The target was a bacterial winged helix-turn-helix domain-containing protein: MKKTDFIVQDLLSKIYQGAYNLNKLPNQRKLASSYKVSRFTIQKAIADLVDMGIISTIQGSGIFINKKALKIH

The starting binder was a nanobody (VHH): QVQLVETGGGLVQAGGSLRLSCAASGSTSGINFMGWFRQAPGKEREFVATIRTSDGRTYYADSVKGRFTISRDNGKNMVYLQMHSLKPEDTAIYYCAAFIGGGYRGYRGGPYWGQGTQVTVSS

In silico complex, binder last:
């Protein structure tokens, strides 16, 4: 399994389990340190989650979870 | 609007297998990912598996890796969850989800969810 795939899977699990206060993820530097991977690997994982509509990135502000993505009707 | 219909849930003994299906209809052209989530009584909603529609790349929760396989029909908005080696802990309502566009820019009121299908695994 590619490192990017593991990170996407792990972040999805944590997001839907409510692990992140204020609907904000750690920044990419902290994520790279936590997963012991390059920043490039984290960027690829974040891009997949953005493409899913699960998170948004705002330069200078951080990585945010889209609240509508968490709703079950 | 997107409508999702799950089928294939039921009662099965531990060690058994089930195959869930989800059909998406309506305004489906913007769907980038489809997937399965589950929720057991008294527990938080849990990610199970997703598949990217553009290239078929798959993602799985650790709890189901090696036992569950997500797949889809090419050219159709159908997604499947093949479940093997089922455990009582897999008992839950399984929800199909469809994810529209990247971020808020292409967001069209999703993700869309089905009504769910019950999977019960007896010991």
């Amino acid at each position: 399994m590619k490192k990017t795939d593991f990170i996407v899977q792990d972040l999805l699990s944590k997001i839907y389990q409510g692990a992140y206060n204020l609907n904000k993820l750690p920044n990419q530097r902290k994520l790279a340190s936590s997963y012991k991977v390059s920043r490039f690997t984290i960027q690829k994982a974040i891009a997949d989650l953005v493409d899913m509509g699960i998170i948004s990135t705002i330069q200078g502000s951080g990585i945010f979870i889209n609240k509508k993505a968490l709703k079950i009707h | 609007q997107v409508q999702l219909v799950e089928t294939g849930g039921g009662l099965v003994q531990a060690g058994g297998s089930l195959r869930l299906s989800c059909a998406a209809s309506g305004s489906t052209s913007g769907i980038n990912f489809m997937g399965w989530f589950r929720q057991a009584p008294g527990k938080e909603r849990e990610f199970v598996a997703t598949i990217r529609t553009s290239d078929g790349r798959t993602y799985y929760a650790d709890s189901v890796k090696g036992r569950f396989t997500i797949s889809r029909d090419n050219g159709k908005n159908m997604v499947y969850l093949q479940m093997h080696s089922l455990k009582p802990e897999d008992t839950a309502i399984y929800y199909c989800a469809a994810f529209i566009g990247g971020g808020y820019r292409g967001y069209r009121g999703g993700p869309y969810w089905g009504q769910g299908t019950q999977v019960t695994v007896s010991s």

The site lay mainly on helices of the target: one stretch carrying D5, V8, Q9, L12, S13 and Y16, another carrying D48, V50, D51 and M52, and a third carrying K68 and A69. Loop residues, including K2, G53, I54 and I72, completed it. The nanobody met this surface with all three CDRs and with framework residues such as F37, F47 and W113. Numbering runs sequentially along each chain and follows no antibody scheme.

All structures and binding outcomes described here were predicted by computer, not measured. Each step mutated the best design so far, called the reference, and was judged against it.

Step 1 made G30->S + F99->L + I100->A and was computed to be strongly favorable. In CDR3, F99 had rested against the target's M52 and I54, whereas the smaller leucine kept only M52. A100 lightly touched target D51 and M52, where isoleucine had made no steady contact, and the binder's G101 gained a backbone-to-backbone hydrogen bond with D51. Trimming two bulky side chains may have let CDR3 settle closer to the end of that helix. Position 30 in CDR1 had no steady contact in either form. No mutation could be credited individually, and all three entered the reference.

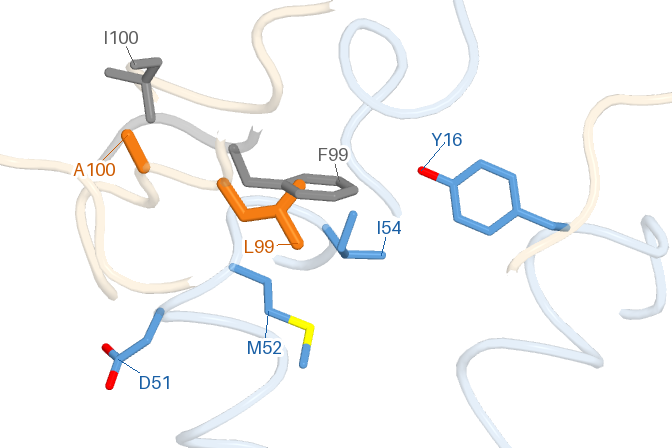
F99->L + I100->A beside target Y16, D51, M52 and I54, with old side chains in gray, new ones in orange and target residues in blue. Dashes in these pictures mark polar contacts in a single prediction; the discussion ignores those that don't recur across predictions.

Step 2, Y59->G, was computed to be very unfavorable. This CDR2 tyrosine had spanned two target helices, lying against D5, V8, Q9 and M52 and hydrogen-bonding to D48. With glycine there, the complex could not be modelled with confidence. Removing the side chain presumably emptied a central part of the interface, and the tyrosine was kept.

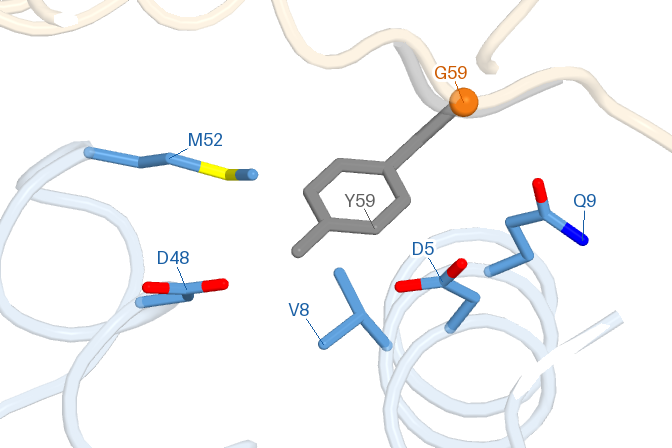
Y59->G overlaid on the reference pose, with target D5, V8, Q9, D48 and M52.

The pair T58->L + Y59->W, in step 3, was computed to be highly unfavorable. Position 58 only grazed target Q9 with either side chain. Tryptophan covered the same residues as tyrosine but hydrogen-bonded to target D5 instead of D48. Although the framework gained some contacts, the binder's N32 lost its hold on target D51, and F33 lost D48. The larger ring may have displaced CDR1, but its effect was not separated from that of the leucine.

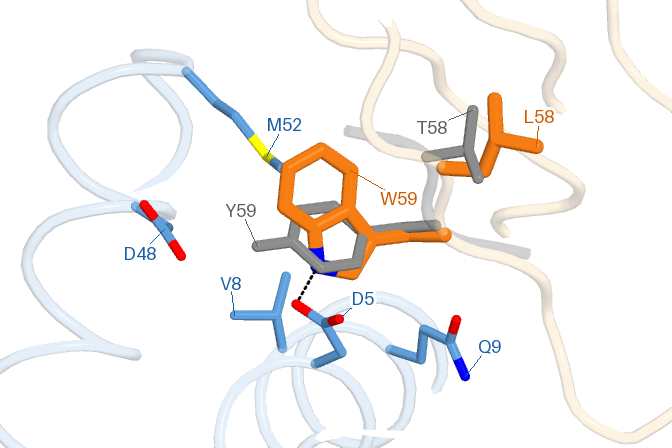
T58->L + Y59->W near target D5, V8, Q9, D48 and M52.

In step 4, L99->Y was computed to be unfavorable by a wide margin. Leucine had made a nonpolar contact with target M52, and the tyrosine variant had no reliable placement on the target. A rigid ring tipped with a hydroxyl was probably too long or too polar for this spot.

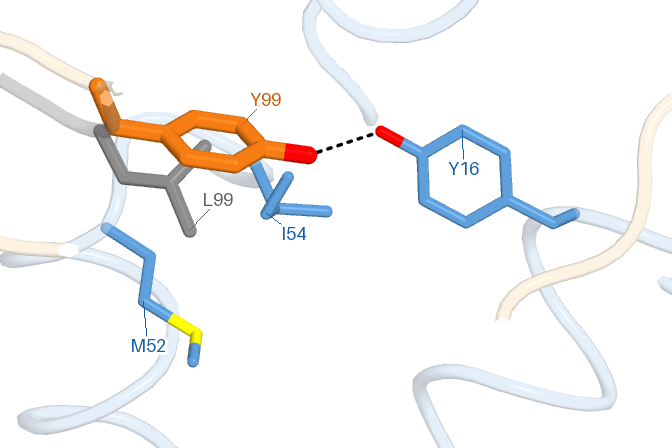
L99->Y with target Y16, M52 and I54.

Step 5 combined R57->Y + Y59->W, and the computed effect was severely unfavorable. R57 in CDR2 had formed a salt bridge with target D5, despite lying near the positive charge of K2. The variant gave up that charge pair while enlarging the ring at 59, and no convincing binding mode emerged. Either mutation could have been responsible.

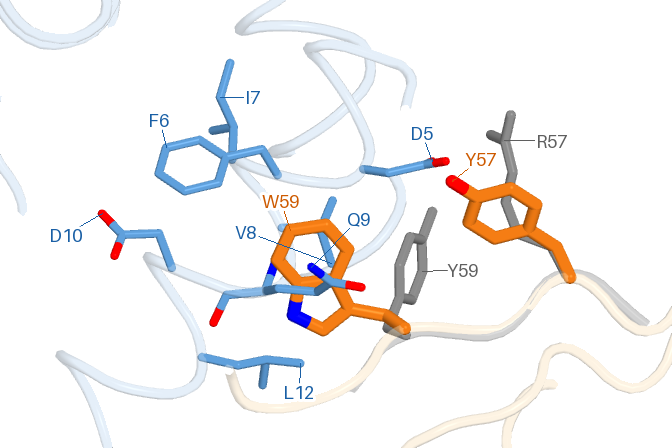
R57->Y + Y59->W overlaid on the reference pose, near target D5, V8, Q9 and L12.

For step 6, N32->P + Y59->H was computed to be favorable. Histidine stayed against target D5, V8 and Q9, gave up M52, and hydrogen-bonded to D5 in place of D48. Its compact, polar ring plausibly suited a patch that mixed an acid, an amide and a small hydrophobic residue. In CDR1, proline lost the asparagine's hydrogen bond to the backbone of target D51 and only brushed that residue, though it may have stiffened the loop. The framework also gained contacts, including F47 with target Y16. Both mutations were carried forward, their separate contributions unknown.

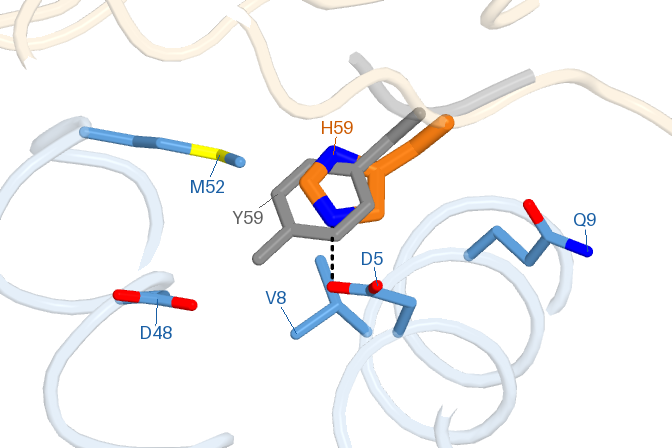
Y59->H among target D5, V8, Q9, D48 and M52.

Step 7, D55->S, was computed to be essentially neutral. Neither side chain at this CDR2 position made steady contact with the target, consistent with the charge mattering little there. The reference kept its aspartate.

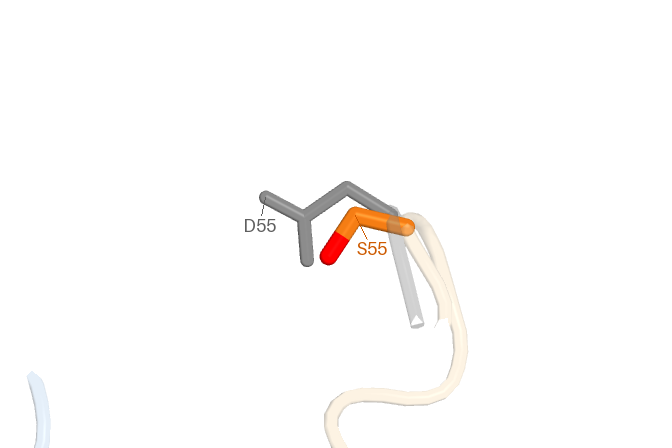
D55->S, with no target residue near enough to be drawn.

Step 8 introduced T50->W + R57->H + H59->Y, a set computed to be strongly unfavorable. Binder T50 had touched target M52, while R57 and H59 had both bonded to target D5. The variant's position on the target was left uncertain. Since Y59 had been accommodated in earlier references, crowding by the tryptophan or loss of the arginine's charge seemed the likelier cause.

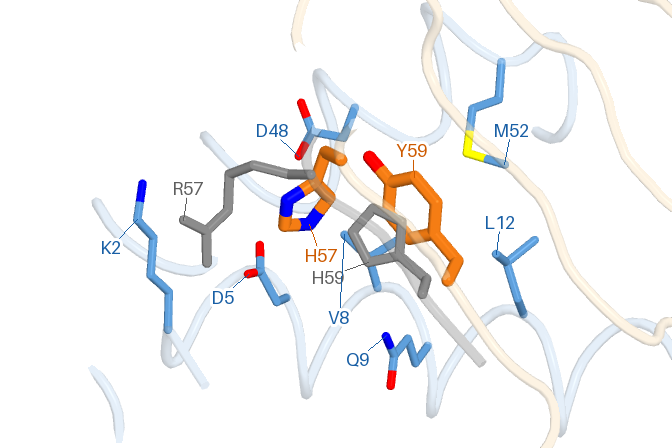
R57->H + H59->Y near target K2, D5, V8, Q9, D48 and M52.

With F33->Y + L99->F, step 9 was computed to be very unfavorable. The binder shifted on the target. F33 in CDR1 had lain against target D48, D51 and M52, but tyrosine sat by V8, Q9 and M52 and hydrogen-bonded to D5. F99 reached beyond M52 to target L12, Y16 and I54, while framework F47 lost Q9 and L12. The new contacts thus came at the expense of established ones, and apparently did not make up for them.

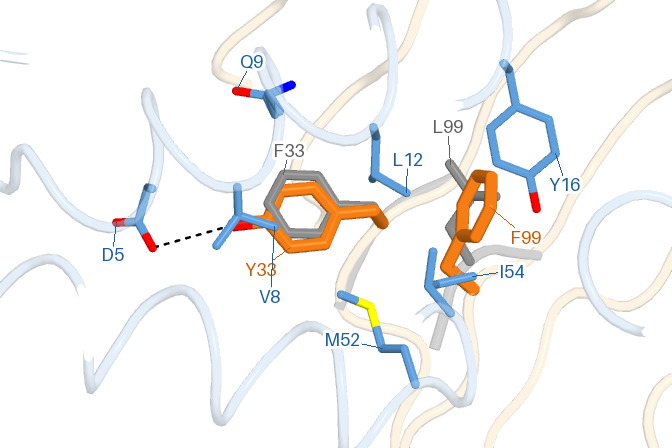
F33->Y + L99->F with the old binder overlaid on the new pose, showing target D5, V8, Q9, L12, Y16, M52 and I54.

Step 10 changed T53->L and was computed to be favorable. Neither threonine nor leucine at this CDR2 position touched the target steadily, so direct contact did not explain the gain. Elsewhere, binder P111 picked up target G53 and K68, and W113 picked up A69, while T50 loosened from M52. An indirect adjustment of the binder's seating was possible. L53 became part of the reference.

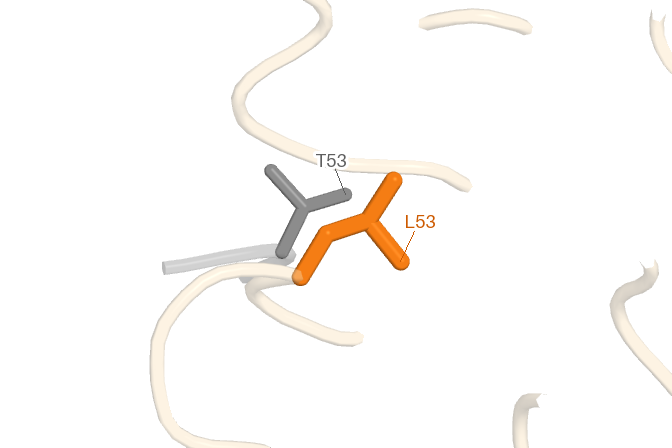
Binder T53->L, with no target residue within drawing range.

In step 11, R52->I + G102->N proved markedly unfavorable in the computation. The binder's R52 had formed a salt bridge with target D48, which isoleucine could not replace. G102 in CDR3 had skimmed target V50 and D51, where an added side chain might not fit. No dependable model of the complex resulted, and the two possible causes could not be told apart.

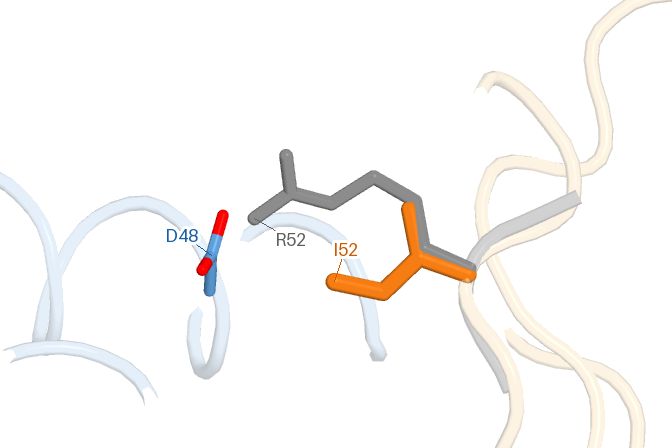
R52->I overlaid on the reference pose, beside target D48.

L99->S, in step 12, was computed to be highly unfavorable. Serine still touched target M52 and added a hydrogen bond to the backbone of D51. However, the binder's A100 lost the backbone hydrogen bond it had by then formed with M52, and F47 lost target Q9 and S13. Together with step 4, this suggested that position 99 needed moderate nonpolar bulk, for which an extra polar bond was a poor substitute.

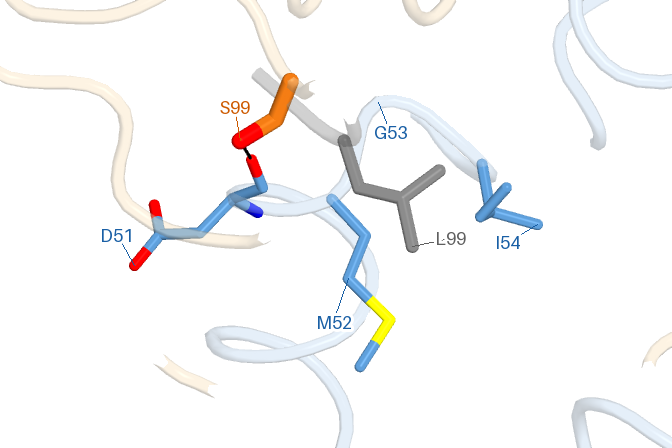
L99->S next to target D51, M52, G53 and I54.

Step 13 tested T50->I + G101->D, which was computed to be strongly unfavorable. T50 had lightly contacted target L12 and M52, and G101 had bonded to D51 through its backbone. The variant could not be placed with any certainty. An aspartate so near the target's D51 may have been repelled or may have distorted the loop, although the isoleucine could also have contributed.

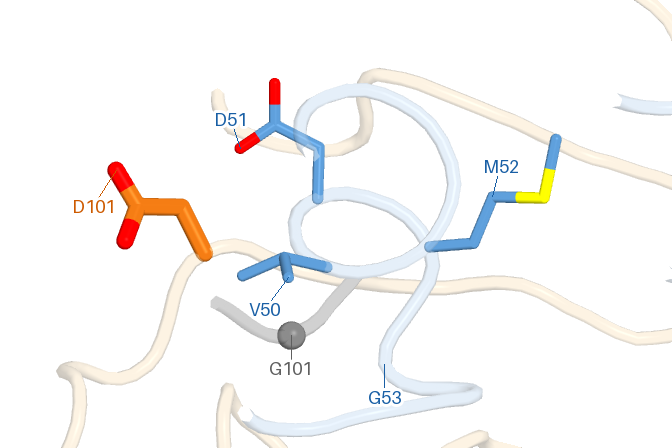
G101->D overlaid on the reference pose, with target V50, D51, M52 and G53.

The computed result of step 14, L99->W + A100->N, was very unfavorable. Both original residues had engaged target M52, leucine through its side chain and alanine through a backbone hydrogen bond. With the two enlarged, no well-defined complex was predicted. The added bulk probably kept CDR3 from approaching as closely.

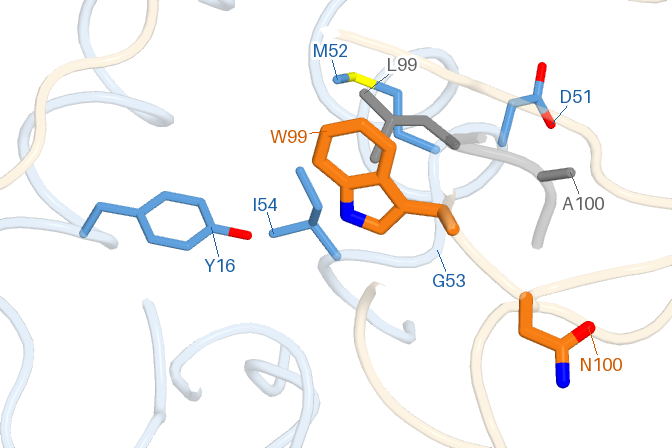
L99->W + A100->N near target Y16, D51, M52, G53 and I54.

Step 15, L99->F + G101->N, was computed to be sharply unfavorable. Phenylalanine contacted target M52 and I54, as it had in the starting design, but asparagine lost the glycine's backbone bond to D51 and made no steady contact of its own. Binder P32, F33 and F47 also lost target D51, D48 and Y16, respectively. The pattern suggested a value for glycine at 101, without isolating it.

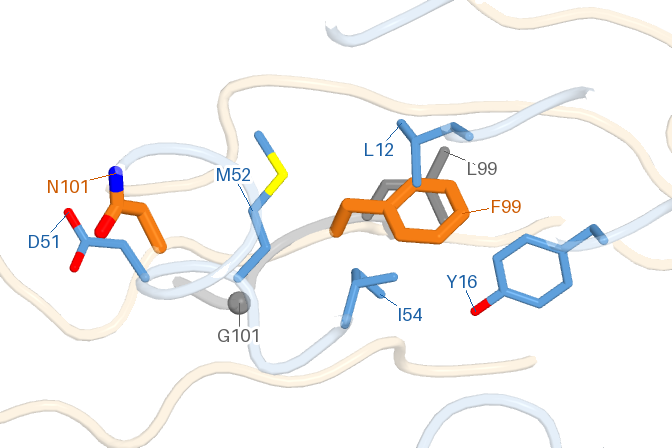
L99->F + G101->N with the old binder overlaid on the new pose, showing target L12, Y16, D51, M52 and I54.

In step 16, F33->S was computed to be unfavorable. The phenyl ring had covered target D48, D51 and M52, whereas serine made only a glancing contact with M52. Binder R57 gained some packing against target D5, which apparently did not offset the uncovered helix surface.

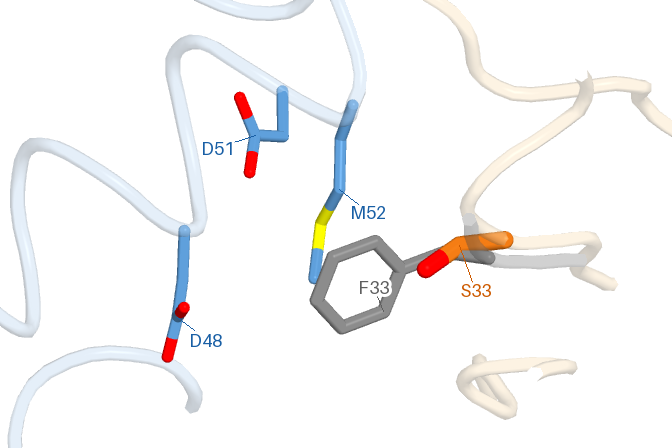
F33->S facing target D48, D51 and M52.

Step 17 paired R57->Y + G102->Y and was computed to be heavily unfavorable. Y57 lay against target K2 and D5 and hydrogen-bonded to D5, removing the like-charge pairing with K2 but also the salt bridge. Y102 lacked even the glycine's light contact with target V50 and D51. Binder H59 lost its bond to D5, and F47 lost target S13 and Y16. The damage therefore extended beyond the mutated positions and could not be assigned to either one.

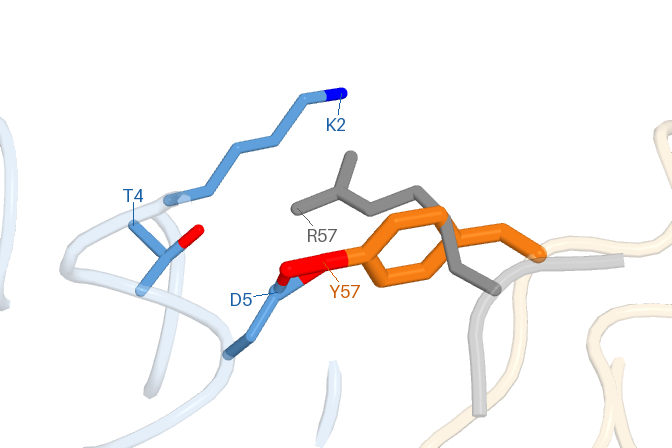
R57->Y beside target K2, T4 and D5.

The best design overall was the reference established in step 10. It carried G30->S + N32->P + T53->L + Y59->H + F99->L + I100->A, had a confidently predicted interface, and was computed to be far more favorable than the start.

Its sequence was: QVQLVETGGGLVQAGGSLRLSCAASGSTSSIPFMGWFRQAPGKEREFVATIRLSDGRTHYADSVKGRFTISRDNGKNMVYLQMHSLKPEDTAIYYCAALAGGGYRGYRGGPYWGQGTQVTVSS

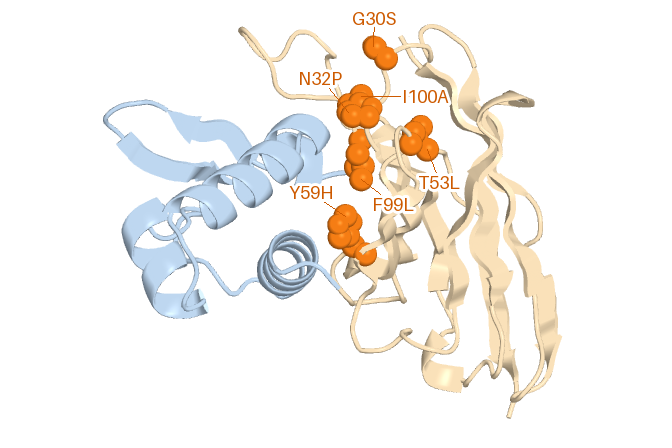
The whole final complex, with the target in pale blue, the binder in pale orange and the side chains that differ from the start as orange spheres.

The predictions favored a binder that surrounded the target's M52 and the neighboring D51 with closely fitting groups. That meant phenylalanine at binder position 33, a medium-sized nonpolar leucine at 99, and small residues at 100 and 101, whose backbones bonded to the target's. Position 59 called for a ring against target D5, V8 and Q9, with histidine, introduced alongside P32, giving the best computed result. Arginines at 52 and 57 paired with target D48 and D5, and every variant lacking one fared much worse, though always with other mutations present. Leucine was preferred to threonine at 53, for reasons the contacts left unclear.

Around this core, framework F37 and F47 covered the target helix bearing Y16, while R45, Y95, P111 and W113 met the stretch from K68 to I72. None of these binder residues was varied, so their importance was inferred from contacts alone.

The predictions argued against stripping the ring from binder position 33 or 59, and against either tyrosine or serine at 99. On the weaker evidence of combined mutations, they also discouraged tryptophan at 59, larger side chains at 50 or anywhere from 99 to 102, and removal of the charges facing the target's D5 and D48.